The target is FlgB from Planctomycetota, a rod protein of the bacterial flagellar basal body. The site lies mainly along its helices, where nonpolar side chains are bordered by charged ones. The binder is a 63-residue miniprotein with two helices joined by a loop.

Target sequence: MFIDGLTTADSLPVLEAAAKFSARRQELLTFNIANISTPDFRPKTVSTEAFQQQLGEAIDKKRKASGAAAQDLPLQSTSEVQVTPTAGGGFDLQLNPSTSSGNILFHDRNNRDVERMMAELAENTANFRVATELFRSRIDMLRSVIAERV

Starting binder sequence: MTVEELEKELEKVMDQIIEASKKLKSGDGYKNFTDEEVEKLKKANEKFFEVLDALTEEFKKEN

The predicted pose of the binder on its target:
Amino acid sequence: MFIDGLTTADSLPVLEAAAKFSARRQELLTFNIANISTPDFRPKTVSTEAFQQQLGEAIDKKRKASGAAAQDLPLQSTSEVQVTPTAGGGFDLQLNPSTSSGNILFHDRNNRDVERMMAELAENTANFRVATELFRSRIDMLRSVIAERV
Amino acid sequence: MTVEELEKELEKVMDQIIEASKKLKSGDGYKNFTDEEVEKLKKANEKFFEVLDALTEEFKKEN
Repeated sequence: MFIDGLTTADSLPVLEAAAKFSARRQELLTFNIANISTPDFRPKTVSTEAFQQQLGEAIDKKRKASGAAAQDLPLQSTSEVQVTPTAGGGFDLQLNPSTSSGNILFHDRNNRDVERMMAELAENTANFRVATELFRSRIDMLRSVIAERV
Repeated sequence: MTVEELEKELEKVMDQIIEASKKLKSGDGYKNFTDEEVEKLKKANEKFFEVLDALTEEFKKEN
């Protein structure tokens, strides 16, 4: 489903948003891992499902807004994902993660906690790589089409 | 910078970011992962964002 959505919506800003989210989520996951031994530390999280829904809504709006005005992805901020425009039509993406409300602490820092966190990191790293490589591939494909017109 | 140069920069910084994940997963690498390593990753991400924005902007100039 995730890969199907990206393939169908094969646009640069969609791939850019996915890559930026995954990069920021890697910061978050790495920060949690660095604090596995910190007393009373509560892991900070963001919902990947909520981001995928946010992205899907922006894609739907982009498709309905046909013509030249539909070139940008209308990705709006959510409570967990702040999106701000930058110069030149780009955007910054920052996470505002939730802390677990007292029921998910690193219990005794056992191997199970570490394995769970590493699985989340591995999944996120794979998403980051896929999004970034698809972005490059899309740039190359579009440049190849343009070069043929010259 | 050209689109080709920016694509090379993007691959380079992507590999730096992925390398952090590999170090954490390798054996007991997570035990030596410090606040300094987290900050290094944050700096690599800022560069990644800059390169993505620059690449998009330079591609638009070619169109």

All structures and outcomes here are computed rather than measured, with binding changes reflecting how a model rates each variant's predicted interface. Mutations are always in the binder, and each variant is compared with the parent sequence, the best design up to that point.

## Position 7: methionine

What comes of mutating glutamate 7 to methionine, in the first helix, where it sits near the like charge of target Asp140?

Prediction: Computed binding goes down sharply. Met7 lies against target Arg136 and Ile139, while binder Lys42 loses contact with target Glu27. This charged neighborhood probably suits a polar side chain, despite the apparent repulsion.

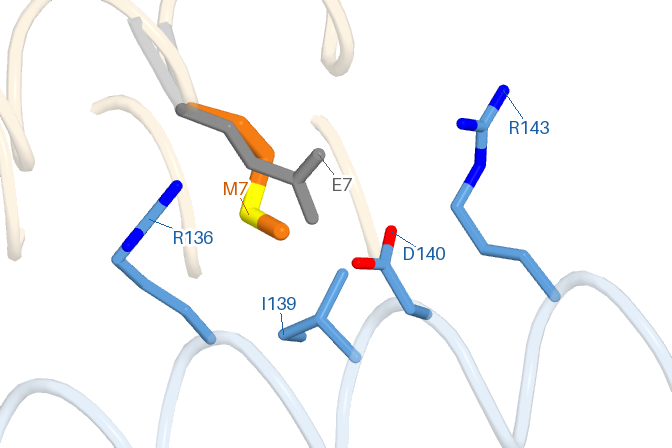
Glutamate 7 to methionine, with the old side chain in gray, the new in orange, and target Arg136, Ile139, Asp140 and Arg143 in blue. These views use one predicted model apiece and draw its polar contacts as dashes; the text counts only contacts that most of the models share.

## Positions 45 and 57

In the binder's second helix, Asn45 hydrogen-bonds to target Glu27 and the backbone of Ala23, while Glu57 grazes target Gly88. How does changing asparagine 45 to glutamine and glutamate 57 to serine fare?

Prediction: The variant ranks far worse. Gln45 keeps the backbone bond but not the one to Glu27, and binder Leu41 and Lys42 lose contacts. Ser57 remains marginal, so glutamine's extra length is the likelier cause, though the mutations are not separated.

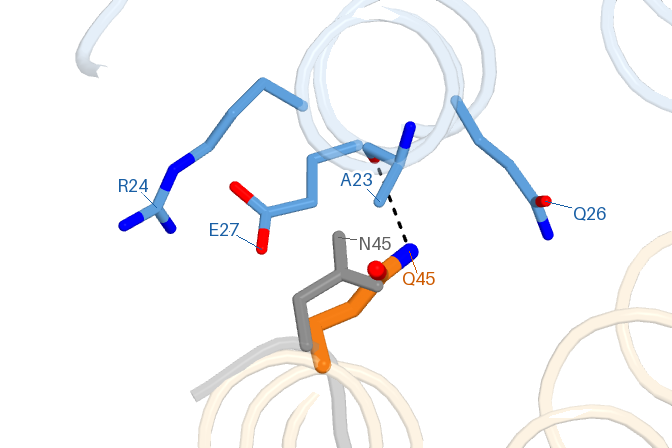
Asparagine 45 to glutamine, beside target Ala23, Arg24, Gln26 and Glu27.

## Positions 10 and 14

Binder Leu10 rests on target Thr132, and binder Met14 on target Phe128, Arg129, Thr132 and Glu133. What follows from mutating leucine 10 to valine and methionine 14 to phenylalanine?

Prediction: The pair is predicted to be very damaging, and the model cannot place the binder reliably. Valine's shorter reach, the rigid ring, or both may spoil the fit of the first helix.

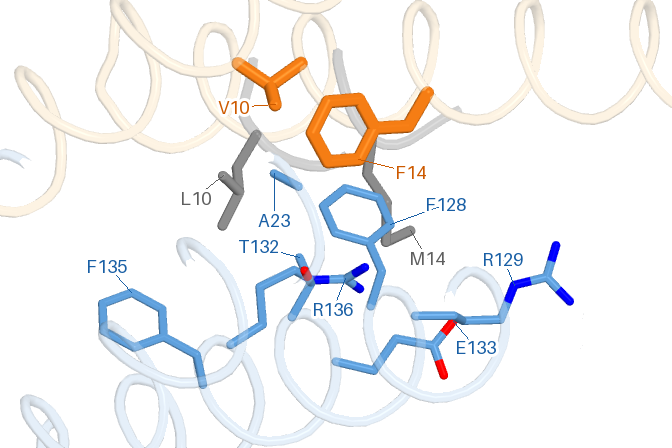
Leucine 10 to valine and methionine 14 to phenylalanine, overlaid on the parent's pose near target Phe128, Arg129, Thr132 and Phe135.

## Positions 25 and 30

Binder Lys25 brushes target Met118 and Ala122, and Tyr30 in the binder's loop lies against target Val114 and Met118. What about changing lysine 25 to serine and tyrosine 30 to valine?

Prediction: Predicted binding is stronger, and this variant becomes the parent sequence. Ser25 meets target Leu121, while Val30 only skims Val114. Binder Phe33 gains target Ile33, Ala34 and Met118, although binder Ile17 and Leu24 give up contacts. Smaller side chains may let the loop settle differently, but neither mutation can be credited alone.

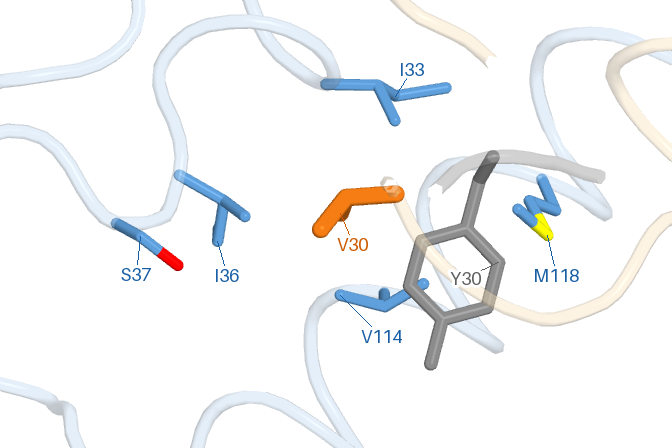
Tyrosine 30 to valine, among target Ile33, Ile36, Val114 and Met118.

## Position 38

Early in the binder's second helix, Val38 scarcely reaches target Thr30 and Ala34. What does mutating valine 38 to phenylalanine do?

Prediction: Computed binding goes up, and Phe38 joins Ser25 and Val30 in the parent sequence. The ring lies against target Glu27, Thr30 and Phe31, probably covering surface that valine is too short to reach. Elsewhere, binder Leu10 gains target Phe135 and binder Ile17 regains a backbone hydrogen bond to target Gln26, while binder Ser25 and Phe33 shed some recent contacts.

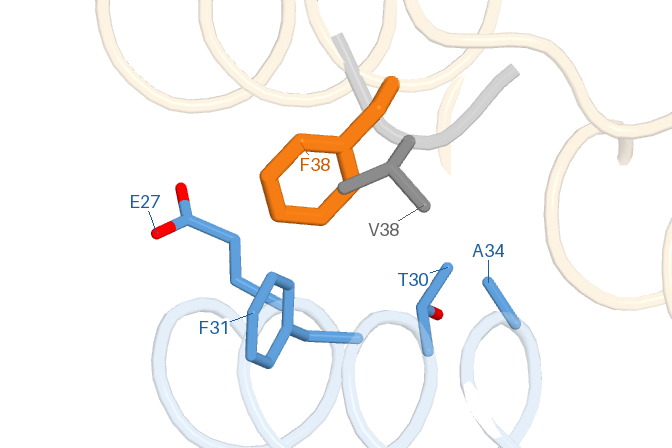
Valine 38 to phenylalanine, with target Glu27, Thr30, Phe31 and Ala34.

## Positions 30 and 45

Binder Val30 now touches target Ile33, and binder Asn45 still bonds to target Ala23 and Glu27. How does valine 30 to tyrosine combine with asparagine 45 to glutamine?

Prediction: The variant is predicted to bind more weakly. Tyr30 adds target Ile36, Val114 and Met118, but Gln45 again lacks the hydrogen bond to Glu27. That loss may outweigh the broader loop contact, although the two effects are not isolated.

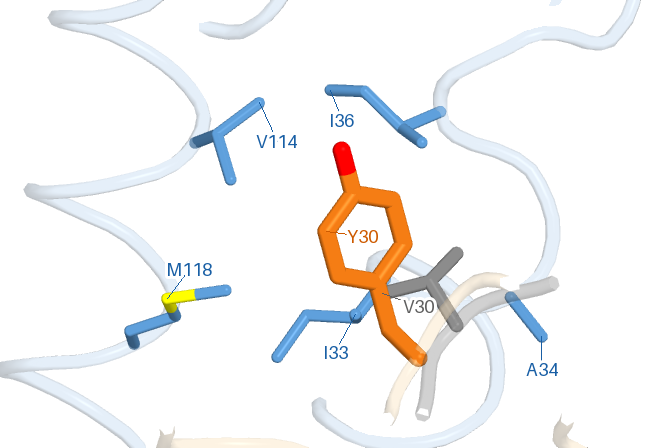
Valine 30 to tyrosine, near target Ile33, Ile36, Val114 and Met118.

## Position 42

Binder Lys42 makes only glancing contact with target Glu27. What is the effect of mutating lysine 42 to phenylalanine?

Prediction: Predicted binding is much weaker, with no dependable arrangement of the complex and so no contacts to explain why. Lysine may offer a useful positive charge near Glu27 that a nonpolar ring cannot replace.

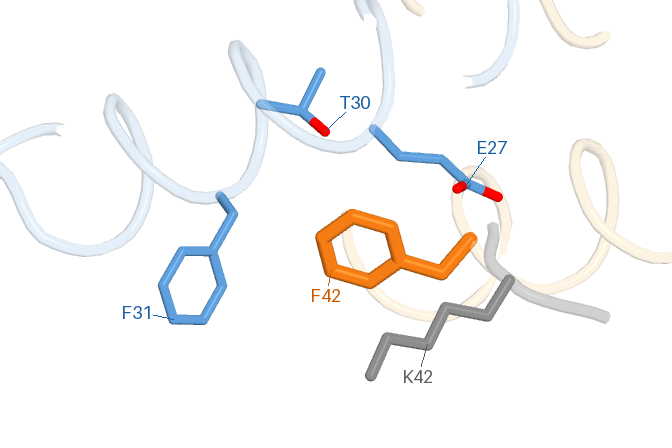
Lysine 42 to phenylalanine, with target Glu27, Thr30 and Phe31.

## Position 7: glutamine

In the current parent sequence, Glu7 touches target Ile139 and forms a salt bridge with Arg143, still close to Asp140. Does changing glutamate 7 to glutamine matter?

Prediction: The mutation is predicted to be tolerated, with little change, and is not carried forward. Gln7 keeps the Ile139 contact and hydrogen-bonds to target Asp140 and the backbone of Arg136. These bonds, along with relief from repulsion, plausibly offset the lost salt bridge.

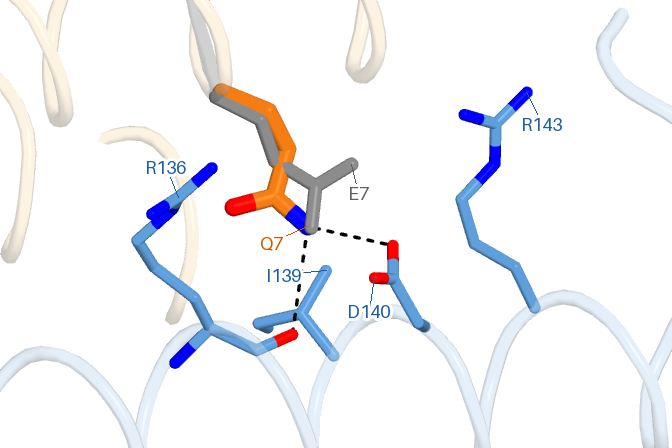
Glutamate 7 to glutamine, beside target Arg136, Ile139, Asp140 and Arg143.

## Position 3

Near the binder's amino terminus, Val3 leans on target Arg143. What happens on mutating valine 3 to arginine?

Prediction: The variant ranks far worse, and its placement on the target is uncertain. A long, positively charged side chain next to Arg143 may introduce repulsion where valine offers a compact nonpolar surface.

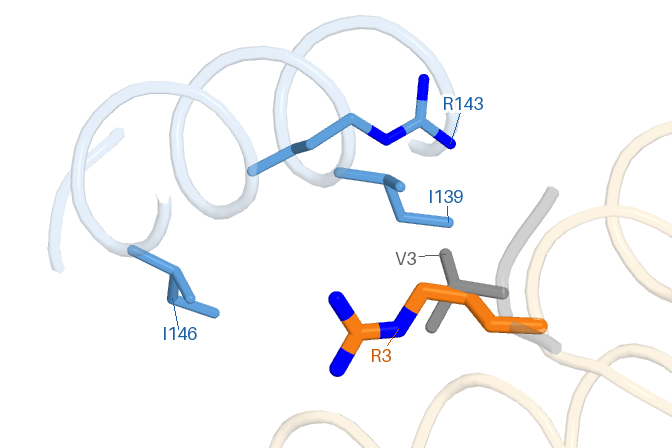
Valine 3 to arginine, near target Ile139, Arg143 and Ile146.

## Positions 7 and 11

Binder Glu7 and Glu11 form salt bridges with target Arg143 and Arg136, respectively. How does the design respond to glutamate 7 to isoleucine together with glutamate 11 to lysine?

Prediction: Computed binding falls steeply, and no reliable docking emerges. Both arginines lose these acidic partners, and lysine would bring a like charge toward Arg136. Poorer charge matching is the likely reason, though each mutation's share is unknown.

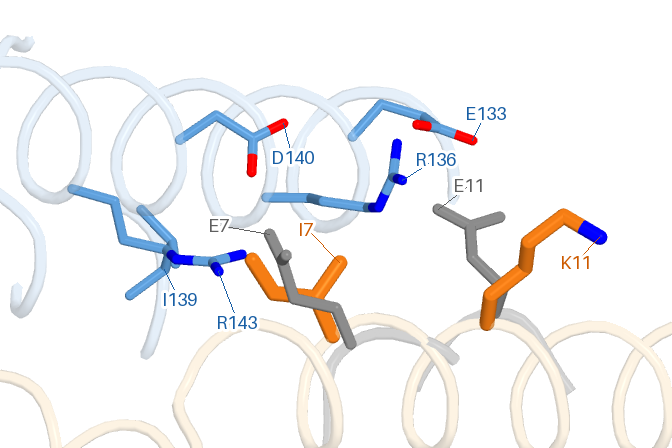
Glutamate 7 to isoleucine and glutamate 11 to lysine, overlaid on the parent's pose by target Arg136, Ile139, Asp140 and Arg143.

## Positions 45 and 56

Binder Asn45 hydrogen-bonds to target Ala23 and Glu27, and binder Thr56 to target Glu16. What results from changing asparagine 45 to glutamate and threonine 56 to valine?

Prediction: Together they are predicted to be severely damaging. Glu45 loses both hydrogen bonds and sets a negative charge beside Glu27. Val56 touches target Phe135 but has no hydroxyl to offer Glu16. Either change could account for the drop.

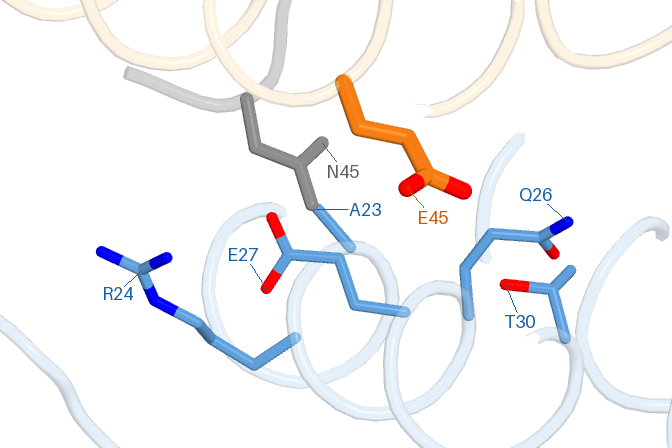
Asparagine 45 to glutamate, with target Ala23, Gln26, Glu27 and Thr30.

## Position 59

Toward the end of the second helix, binder Phe59 nestles against target Ile139, Leu142, Arg143 and Ile146. What does phenylalanine 59 to lysine bring?

Prediction: This variant is predicted to bind far more weakly. Lys59 leaves that patch and touches target Leu12 instead. A slender, charged side chain is probably a poor substitute for a ring on such a largely hydrophobic surface.

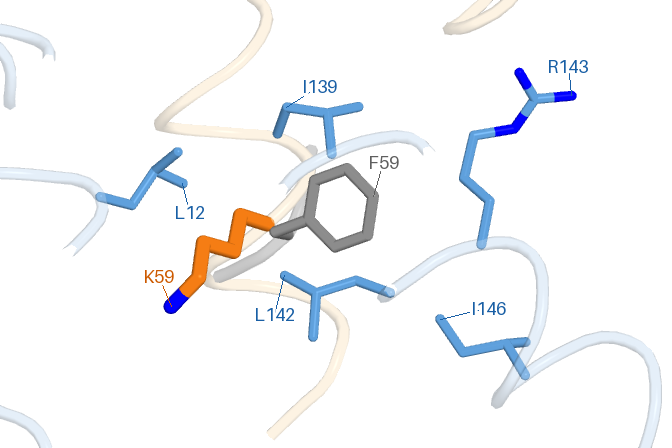
Phenylalanine 59 to lysine, among target Leu12, Ile139, Leu142, Arg143 and Ile146.

## Positions 10 and 11

Binder Leu10 contacts target Thr132 and Phe135, while its neighbor Glu11 pairs with target Arg136. How do leucine 10 to alanine and glutamate 11 to phenylalanine fare together?

Prediction: They rank much worse than the parent sequence. Ala10 makes no consistent target contact, and Phe11 lies against Arg136 without the salt bridge. Lost nonpolar contact and lost charge pairing may both contribute.

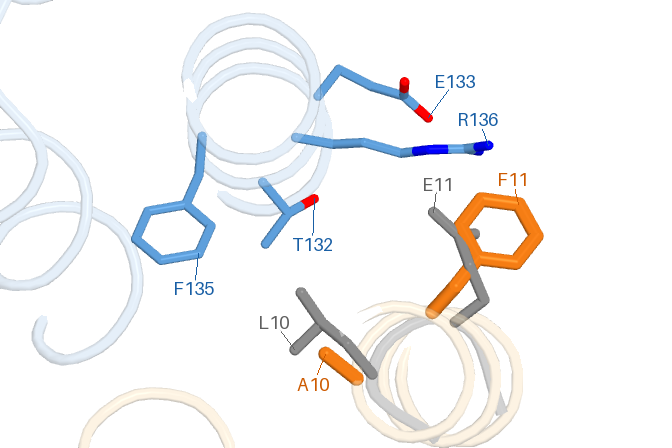
Leucine 10 to alanine and glutamate 11 to phenylalanine, beside target Thr132, Glu133, Phe135 and Arg136.

## Position 52: phenylalanine

Binder Leu52, in the second helix, sits among target Glu16, Lys20 and Phe135. What follows from mutating leucine 52 to phenylalanine?

Prediction: Computed binding stays about level, so the parent sequence keeps leucine. Phe52 holds the same neighbors and adds target Ala19, but binder Glu7 and Leu10 lose contacts. The ring seems to fit through small adjustments that cancel any gain.

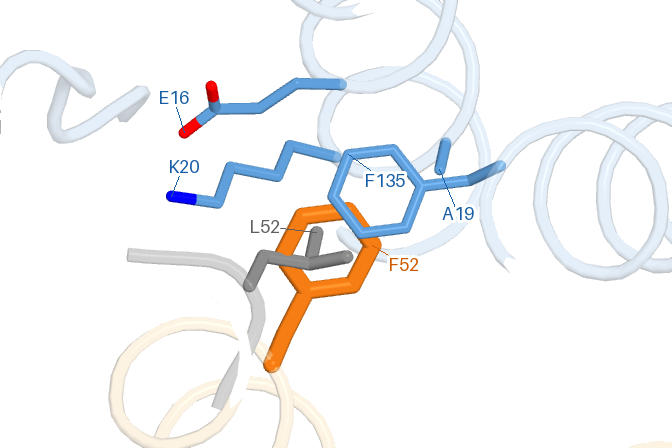
Leucine 52 to phenylalanine, with target Glu16, Ala19, Lys20 and Phe135.

## Position 52: tyrosine

And what of leucine 52 to tyrosine, at the same spot against target Glu16, Lys20 and Phe135?

Prediction: Predicted binding is far weaker, and the model finds no convincing placement. Tyrosine differs from the tolerated phenylalanine only by a hydroxyl, which suggests that this group lacks either room or a hydrogen-bonding partner.

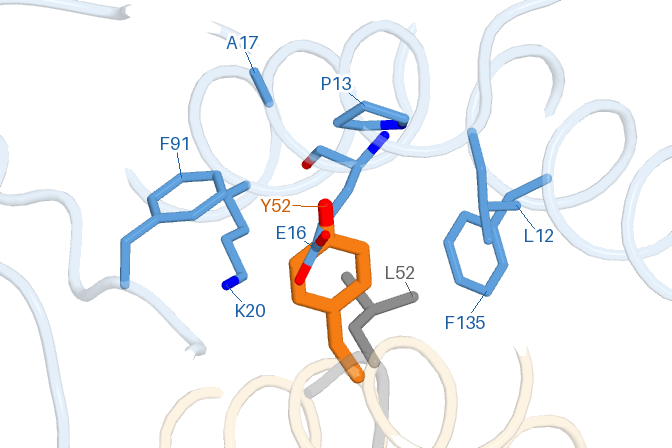
Leucine 52 to tyrosine, overlaid on the parent's pose near target Glu16, Lys20, Phe91 and Phe135.

## Positions 18 and 55

Binder Ile18 lies on target Thr125, Phe128 and Arg129, and binder Leu55 on target Phe135. What is the effect of isoleucine 18 to glutamine with leucine 55 to tryptophan?

Prediction: The variant ranks far worse, and the binder docks differently. Gln18 now touches target Glu27 and hydrogen-bonds to Thr30, while Trp55 lies on target Val114 and Met118. Added polarity at one position or bulk at the other may disfavor the original arrangement.

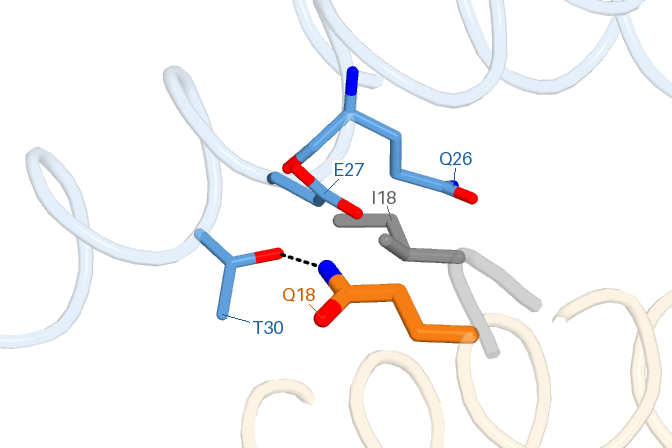
Isoleucine 18 to glutamine, with the parent binder overlaid on the variant's pose near target Gln26, Glu27 and Thr30.

## Position 24

Late in the first helix, binder Leu24 contacts target Thr30, Ile33 and Leu121. Does mutating leucine 24 to methionine make a difference?

Prediction: The variant ranks about the same and is not adopted. Met24 also reaches target Ala34 and Met118, while binder Ser21 and Val30 give up contacts nearby. One flexible nonpolar side chain appears to serve as well as the other.

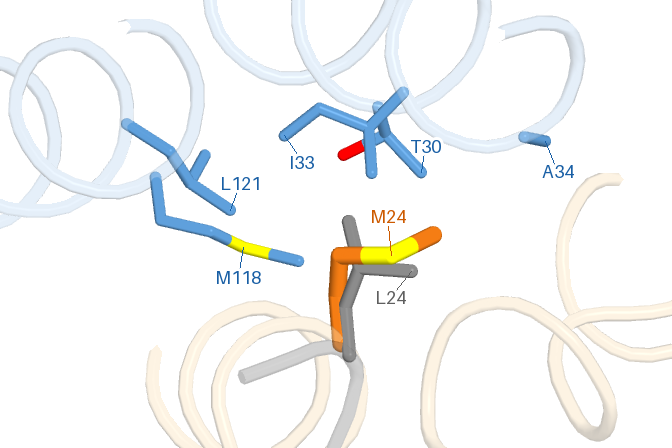
Leucine 24 to methionine, among target Thr30, Ile33, Ala34, Met118 and Leu121.

## Position 30

What does valine 30 to phenylalanine do on its own, where the binder's loop meets target Ile33?

Prediction: Predicted binding is essentially unchanged, and valine stays. Phe30 extends to target Ile36, Val114 and Met118, much as tyrosine does. The added contacts bring no evident benefit, perhaps because this loop position contributes little to the interface.

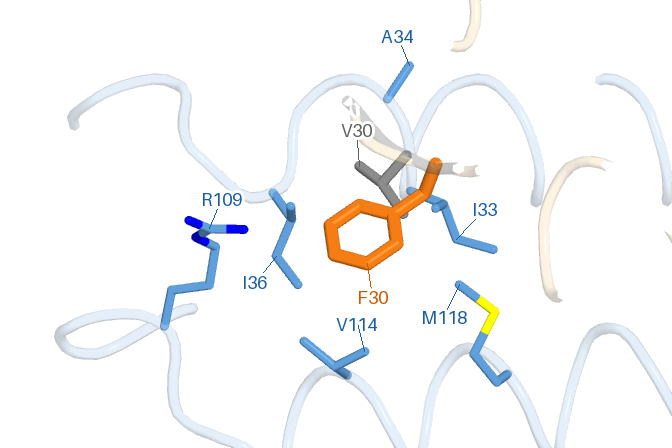
Valine 30 to phenylalanine, near target Ile33, Ile36, Val114 and Met118.

## Positions 30 and 49

Binder Val30 touches target Ile33, and binder Phe49 spans target Lys20, Arg24, Asp92 and Leu93. How does valine 30 to phenylalanine fare alongside phenylalanine 49 to leucine?

Prediction: The pair is predicted to be tolerated, without a gain, so the parent sequence stands. Phe30 meets target Ile36, Val114 and Met118. Leu49 keeps Lys20 and Arg24 and trades Asp92 and Leu93 for target Ala23. A smaller hydrophobic residue seems sufficient here, at least when Phe30 is present.

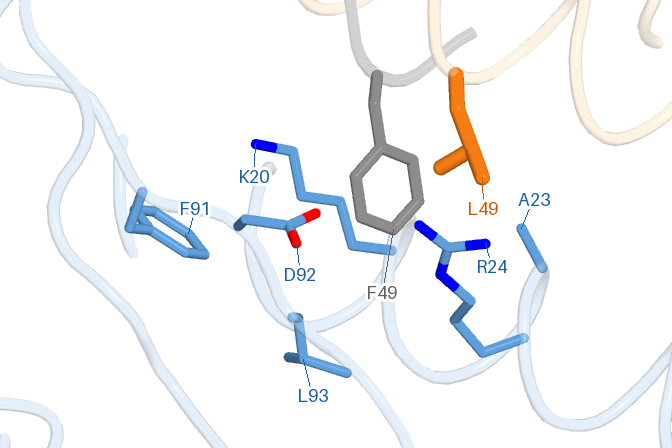
Phenylalanine 49 to leucine, with target Lys20, Ala23, Arg24, Asp92 and Leu93.

## The best design

The best design carries lysine 25 to serine, tyrosine 30 to valine and valine 38 to phenylalanine. It ranks far better than the starting design, and its interface is predicted with confidence.

Final binder sequence: MTVEELEKELEKVMDQIIEASKKLSSGDGVKNFTDEEFEKLKKANEKFFEVLDALTEEFKKEN

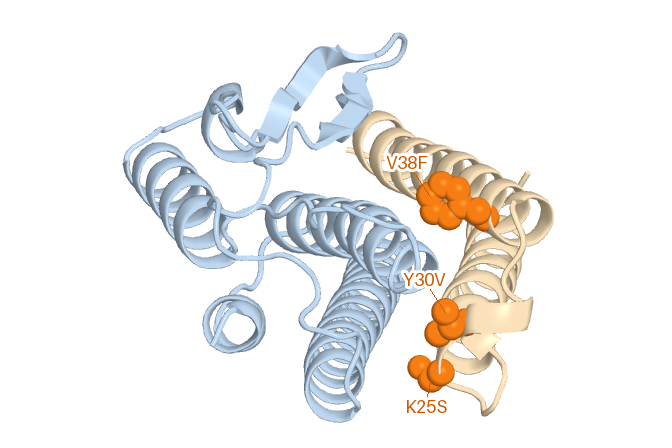
The whole final complex, with the target in pale blue, the binder in pale orange, and side chains that differ from the start as orange spheres.

## What does this target want from a binder?

The predictions favor a hydrophobic face running along both binder helices. In the first, Leu10, Met14, Ile17 and Ile18 cover the target from Thr125 to Phe135. In the second, Phe48 and Leu52 bridge target helices, Phe59 covers the patch around target Ile139 and Leu142, and Phe38 reaches target Phe31. Phe38 is the only gain traced to a single mutation, since Ser25 and Val30 arrive together.

Around that face, the predictions favor matched polar groups: glutamate or glutamine at binder position 7, Glu11 facing target Arg136, and Asn45 bonding to target Ala23 and Glu27. The evidence for positions 11 and 45, like that for 10, 14 and 18, comes only from paired mutations.

Methionine at binder position 24 and phenylalanine at 30 or 52 are accepted, but their extra contacts do not improve computed binding. The predictions argue against positive charge at 3 or 59, methionine at 7, phenylalanine at 42 and tyrosine at 52.